Target, a PD-(D/E)XK endonuclease-like domain-containing protein from an unclassified Syntrophus: MISERQFSTLYTSFWSTAMPLGEAMVRAMNLRVERFTEPLNAASPSAFNGFVNELAFRLAELSSVAGAHSIDTNFLHATYPMTEAYISRLPRAVVPESATERATAGQDALALAERLLNAIRQGPGKEPVCFRPKFSGCGIHDDCEGDILIGEELWEVKSGDRQFRQNDVRQILIYCALNHFSAKHAIKRYCLVNPRVGVLASGMVRDLSRSGAGCEPQTLFEEIIEFLSLQEVST

Starting binder: MKLSFEEFKEEVEENVASFIVRMNKRQARKRKKRKKKGGGNPEDQEKEKEKTNERIKNVAKAAEEYLKEVKKEYEEQEKKEKK

Backbone model:
Amino acid sequence: MISERQFSTLYTSFWSTAMPLGEAMVRAMNLRVERFTEPLNAASPSAFNGFVNELAFRLAELSSVAGAHSIDTNFLHATYPMTEAYISRLPRAVVPESATERATAGQDALALAERLLNAIRQGPGKEPVCFRPKFSGCGIHDDCEGDILIGEELWEVKSGDRQFRQNDVRQILIYCALNHFSAKHAIKRYCLVNPRVGVLASGMVRDLSRSGAGCEPQTLFEEIIEFLSLQEVST
Amino acid sequence: MKLSFEEFKEEVEENVASFIVRMNKRQARKRKKRKKKGGGNPEDQEKEKEKTNERIKNVAKAAEEYLKEVKKEYEEQEKKEKK
Repeated sequence: MISERQFSTLYTSFWSTAMPLGEAMVRAMNLRVERFTEPLNAASPSAFNGFVNELAFRLAELSSVAGAHSIDTNFLHATYPMTEAYISRLPRAVVPESATERATAGQDALALAERLLNAIRQGPGKEPVCFRPKFSGCGIHDDCEGDILIGEELWEVKSGDRQFRQNDVRQILIYCALNHFSAKHAIKRYCLVNPRVGVLASGMVRDLSRSGAGCEPQTLFEEIIEFLSLQEVST
Repeated sequence: MKLSFEEFKEEVEENVASFIVRMNKRQARKRKKRKKKGGGNPEDQEKEKEKTNERIKNVAKAAEEYLKEVKKEYEEQEKKEKK
């Protein structure tokens, strides 16, 4: 079984056929990003970014579920141990240890979470917000979770200190393809958001397919599903 | 950008060319599969060819649009560097 991260990064022969203009499209997308805030002036060393980014996402999720107007230190205290437990199980765990490291990681995570929530509030407005929308797997692809679904707009949160990449768009398309036949979610639009750099790119999912693959979304999603259904995995 | 515009253009044009080859190979496999099942209907074959050709046309058009946009970015960067 493979994840959406593995499918988006390791299957370049498939993607070069399915999405022949993926790189050109993303280069153009990065020319047109919308800035919603200034880049984060990070207090925590970049080595902790994986932990900080995960903590920030969990803080935003908790705050959204609670209906809070702002994120406070009580949310941080509730969320920090769960984030530590999660990150520590990963193969290359890098977790803050000293009091200073923990404090600055928490500070950056709070800032990123507020930026994400502010982007959500300014974007789709009063649409329902669903963190971690579920997608059933297909063939070799395991069940997975997206980041945020706001009304009909699927958000992927990318908190690296970098521009958007082809695999960020591929993740959006993977979720849409896995959702295609069940239609459990109504997805028409996408948003790639980076709270660390303070930019986002949004649009219609059909435009990703038309401009990147030269076809309507149904054709692209069926190609993705067919590929996943016909592959063999040794484990 | 790390690539010159001409290098980027060559990469995009190669991607389109490779895509055309792959799409034509896929169409040929579909025709063989239909024959194996007991019939190649000429009308179905023509519809599949039209769909493939339309997608190739769409990819070529989108590539030209992206090349125009990226070329404008290279030109704007050159103007800013002179100021």

The binder lays two helices across a mostly helical site. On the target, P20, L21, A24, M25 and A28 form a nonpolar patch, with T17, R27, L31 and R32 nearby. The site also takes in S211, A213, G214, C215 and the acidic E223.

Every structure and outcome here is computed, and nothing has been measured. Each candidate is compared with the reference, the best design up to that point. Substitutions are always on the binder, and the residues they touch are the target's.

The first candidate is R26L+V59A. R26, on helix 1, forms a salt bridge with E223, and V59, on helix 2, rests on P20 and L21. The pair seems to diminish predicted affinity sharply. L26 finds no lasting partner, A59 only grazes L21 and G214, and the binder's R22 loses its hydrogen bond to T17. Lost charge pairing and thinner nonpolar packing could both contribute.

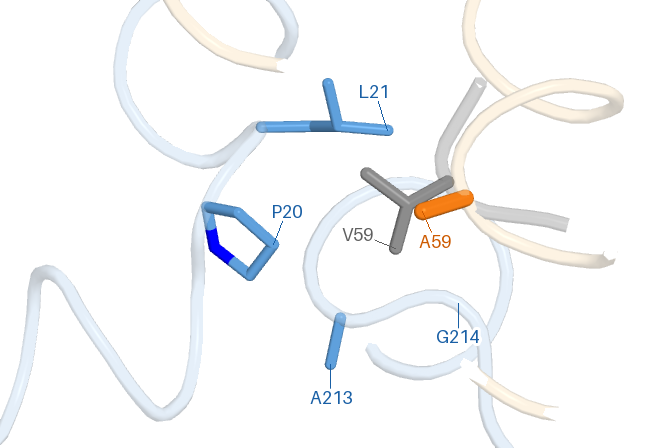
V59A near target P20, L21, A213 and G214, with the old side chain gray, the new one orange and the target blue. These views use one predicted model apiece and draw its polar contacts as dashes; a bond that most other predictions lack is treated as absent in the text.

F8H+F19A+V59A changes that valine along with two helix 1 aromatics: F8 lies against A24 and R27, and F19 against T17 and P20. If these substitutions were made, binding would probably be compromised. The binder shifts, taking H8 over to L31 and R32 and breaking the bridge from its R26 to E223. A59 still meets L21, but A19 makes only glancing contact. The larger nonpolar side chains likely help hold the original pose.

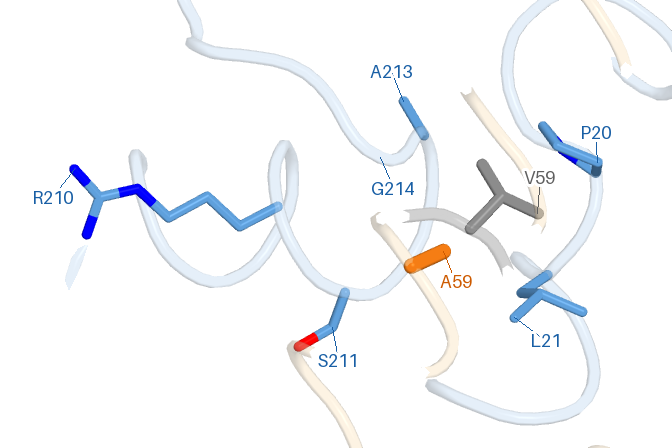
V59A with target P20, L21, R210, S211, A213 and G214.

A63M+E69D sits on helix 2, where A63 touches L21 and E69 pairs with R32. Predicted binding is steady, and the reference stays. M63 still touches L21 and the shorter D69 keeps the salt bridge, so both appear to do the old jobs.

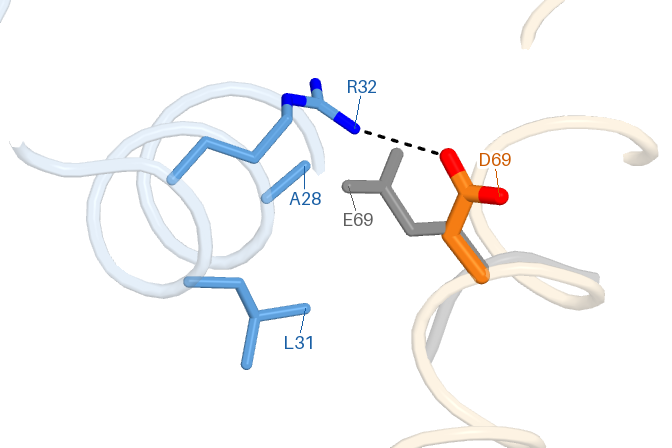
E69D with target A28, L31 and R32.

E11L+E69Q removes two acids. E11 lies near the like-charged E23, while E69 bridges to R32. Here the prediction is that binding is flat. L11 settles against E23, and Q69 only brushes A28 and R32. Either the bridge is worth little, or easing the repulsion offsets its loss.

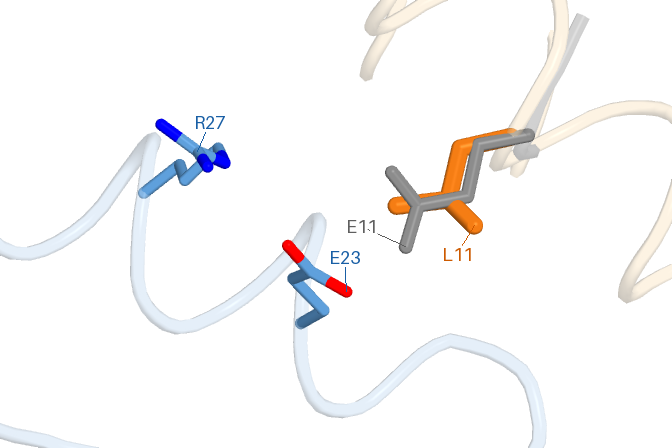
E11L with target E23 and R27.

F19Y+R55Y alters the phenylalanine over T17 and P20, together with R55 on helix 2. That arginine hydrogen-bonds to the backbone of A18 and A213, lies along G214 and C215, and pairs with E223. Modelled affinity falls far below the reference, and no reliable bound arrangement emerges. Tyrosine lacks arginine's charge and multiple hydrogen-bond donors, which is a plausible cause, though the hydroxyl added at 19 may also matter.

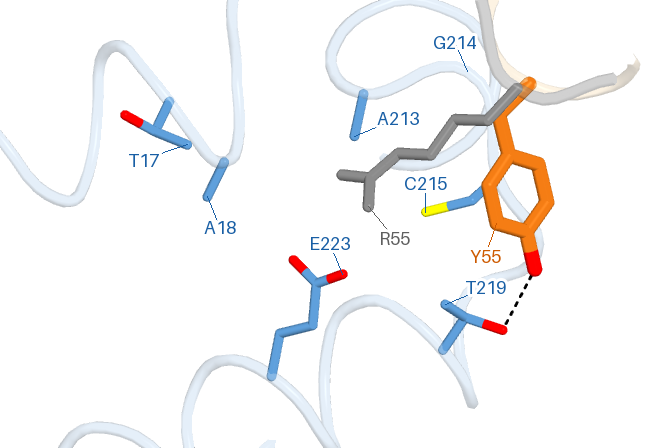
R55Y with target T17, A18, A213, G214, C215, T219 and E223.

A60K+Q77E changes two helix 2 residues that have no persistent contact with the target. It seems to leave predicted affinity intact. Neither new side chain engages the target, which probably explains the tie, and a new hydrogen bond from the binder's Y74 to R27 brings no clear gain.

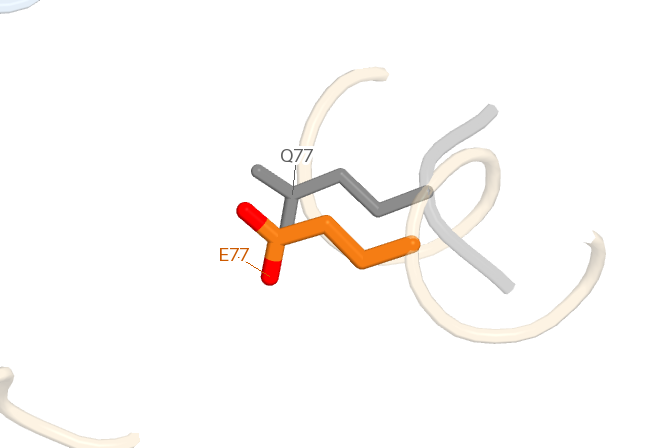
Q77E, with no target residue near enough to draw.

In M1P+R55Q+A63R, M1 is free of the target, R55 holds its backbone bonds and the E223 bridge, and A63 touches L21. With these substitutions, binding would probably be weakened. P1 stays unengaged. Q55 keeps the bond to A213 and the packing on G214 and C215 but loses A18 and E223, while R63 hardly reaches L21. Glutamine seems only a partial stand-in for arginine, and a charge beside leucine may add to the cost.

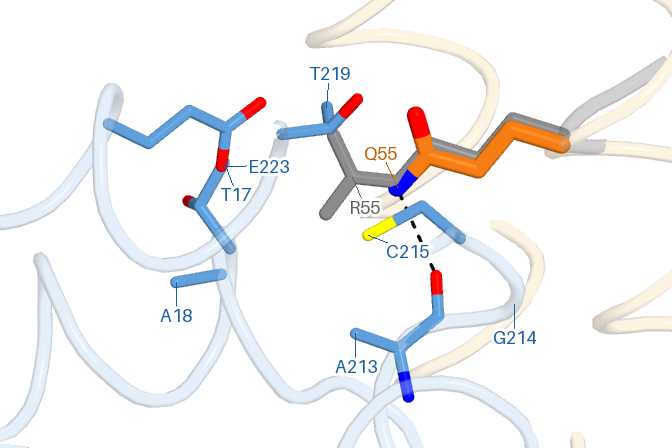
R55Q with target T17, A18, A213, G214, C215, T219 and E223.

Next is L3I+N15A+E75D. L3, in the N-terminal loop, grazes R27; N15, on helix 1, grazes P20; and E75, on helix 2, has no regular partner. Predicted binding is higher, and this candidate becomes the reference. I3 now packs against R27, A15 still only skims P20, and D75 remains unengaged. The binder's E11 also no longer sits close to E23. Closer packing, less repulsion and alanine's preference for helices could each help, but their shares cannot be separated.

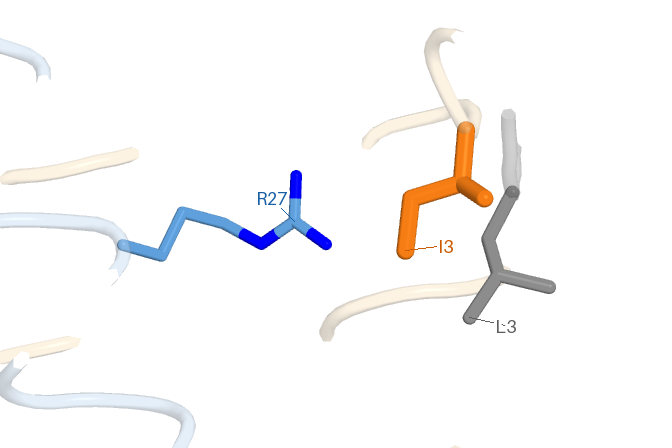
L3I with target R27.

R55N+A62D+A63K changes the arginine that ties together A18, A213 and E223, plus the alanines facing S211 and L21. The computed call is that binding is far down, with no dependable pose. Asparagine is short and neutral, so it probably cannot span the arginine's partners, and two charges now occupy positions that packed against uncharged residues. Any of the three could be responsible.

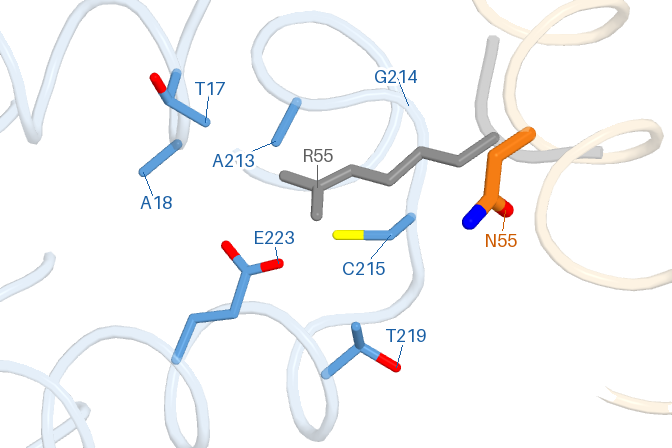
R55N, laid onto the reference's pose, with target T17, A18, A213, G214, C215, T219 and E223.

A62S+E69I replaces the alanine against S211 and the glutamate paired with R32. Predicted affinity increases, and both substitutions are carried into a new reference. S62 still sits on S211, and I69 packs against R32, while the binder's R22 loses contact with S16. Serine is small enough to suit its neighbour, and isoleucine may exploit the hydrocarbon part of the arginine. Neither can be credited alone, but the salt bridge at 69 looks dispensable.

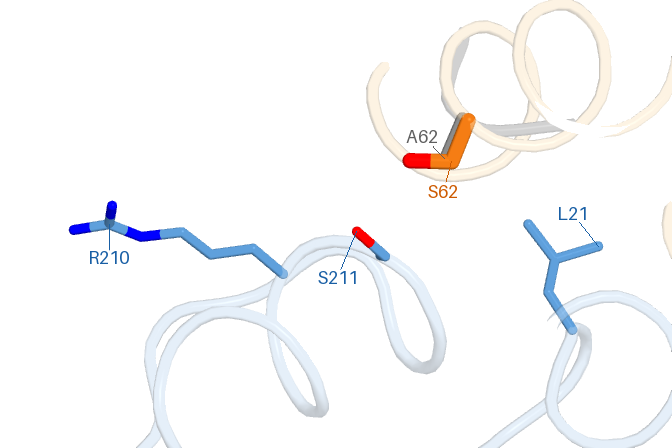
A62S with target L21, R210 and S211.

R55E+Y66D+E73I runs along helix 2. R55 binds the target backbone and E223, Y66 covers L21, A24, M25, A28 and S211, and E73 leans on L31 and R32. The combination seems to diminish predicted affinity severely. E55 disengages, and D66 trades the broad ring contact for a hydrogen bond to S211, although I73 keeps the old partners. The binder's R26 also lets go of E223, and its N58 of G214. Reversing the charge near E223 and uncovering the nonpolar patch are the likely causes.

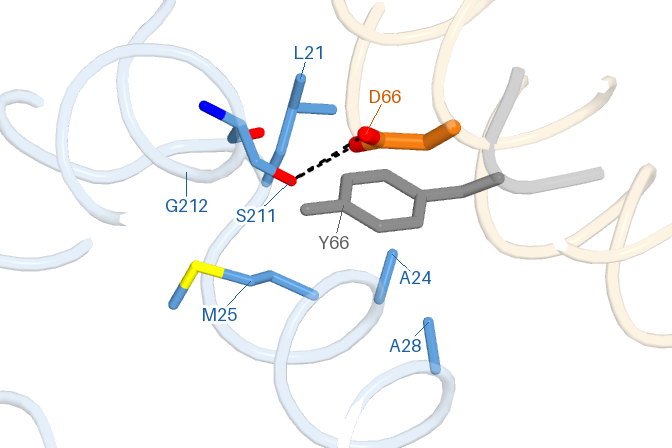
Y66D with target L21, A24, M25, A28, S211 and G212.

I20T+K30R+K79A changes two positions on helix 1 and one on helix 2, none in sustained contact with the target. Binding would probably be untouched. R30 just reaches E226, the other two stay clear, and contacts reshuffle around the binder's R22 and E11. These positions appear too peripheral to matter much.

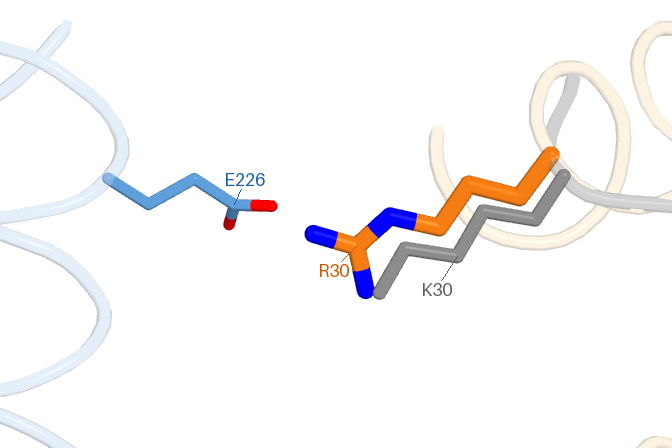
K30R with target E226.

Y66F+K80R removes the hydroxyl from the ring over the nonpolar patch and swaps a lysine that has no target partner. Modelled binding holds steady, so the reference keeps its tyrosine. F66 covers the same residues and R80 stays unengaged, suggesting that the ring does the work at 66.

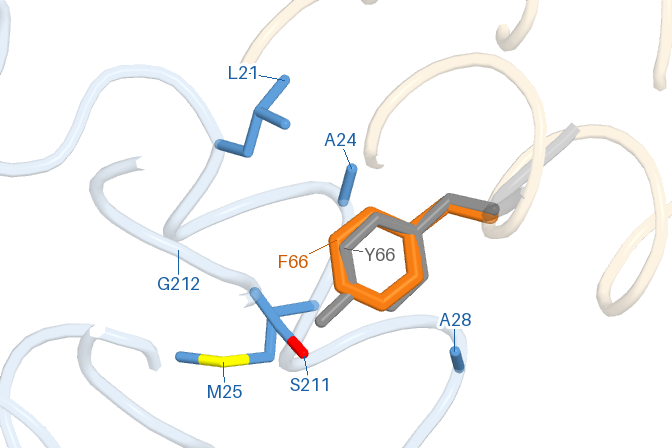
Y66F with target L21, A24, M25, A28, S211 and G212.

R22A+Y66F combines that ring substitution with one on helix 1, where R22 hydrogen-bonds to S13 and lies against T17. The prediction is that binding is flat. F66 again keeps its contacts, while A22 only skims T17. Since Y66F also figures in the previous tie, R22 probably contributes little.

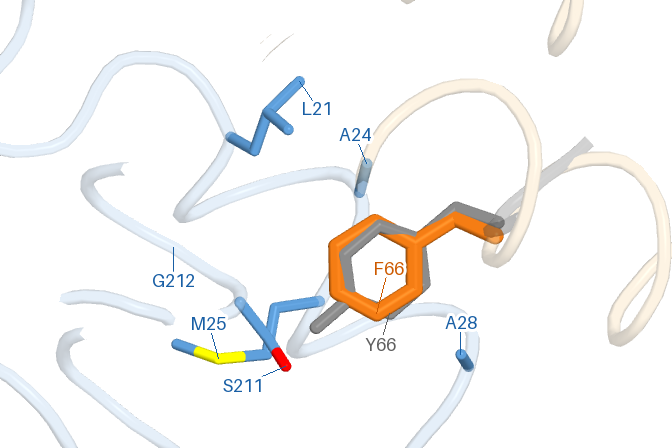
Y66F, from R22A+Y66F, with target L21, A24, M25, A28, S211 and G212.

In E7Q+E73A, E7 on helix 1 has no stable contact, and E73 rests on L31 and R32. Predicted affinity matches the reference. Q7 stays unengaged and A73 keeps only L31. The binder's E11 loses a salt bridge with R27, and packing shifts around its V70 and Y74. This edge of the interface appears forgiving.

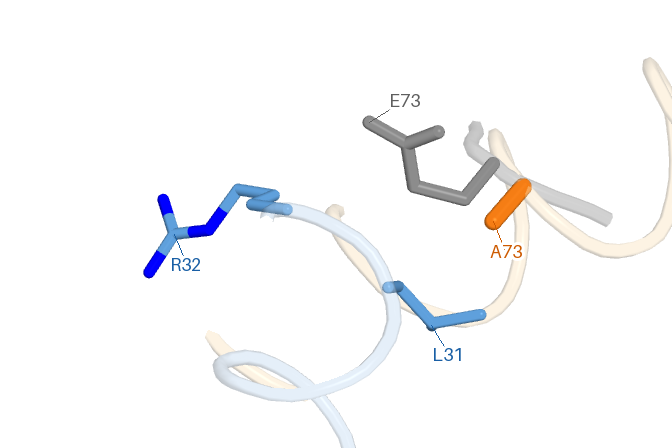
E73A with target L31 and R32.

The best design overall carries L3I+N15A+A62S+E69I+E75D. It is predicted to bind better than the start, and its interface is modelled with confidence.

Final binder: MKISFEEFKEEVEEAVASFIVRMNKRQARKRKKRKKKGGGNPEDQEKEKEKTNERIKNVAKSAEEYLKIVKKEYDEQEKKEKK

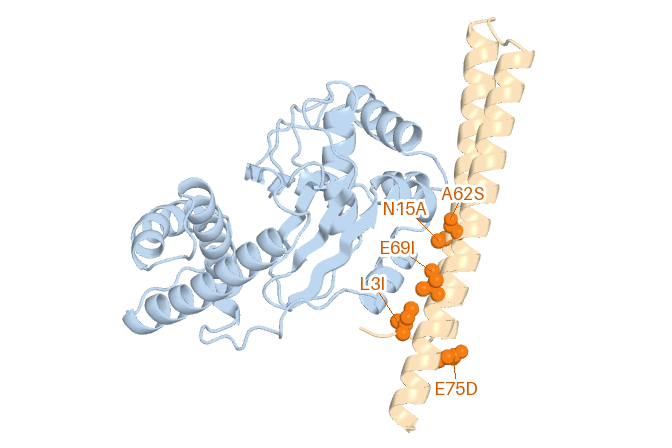
The final complex, with the target pale blue, the binder pale orange and side chains that differ from the start as orange spheres.

For this target, the predictions favor arginine at binder position 55, where it reaches the backbone of A18 and A213 as well as E223. Every candidate that replaces it fares worse, although each carries other substitutions too. They also favor an aromatic ring at 66, tyrosine or phenylalanine, over the target's nonpolar patch. The binder's F8, F19 and V59 are worth keeping for packing, and its R26 for the bridge to E223, though the evidence again comes from combined changes.

Position 62 suits a small neutral residue, and 63 a nonpolar one such as alanine or methionine. Isoleucines at 3 and 69, against the target's R27 and R32, each belong to a combination predicted to improve binding, while 11, 22 and 73 tolerate change. The predictions argue against shrinking the central nonpolar side chains, placing charges at 62, 63 or 66, and giving up the positive charges that face E223.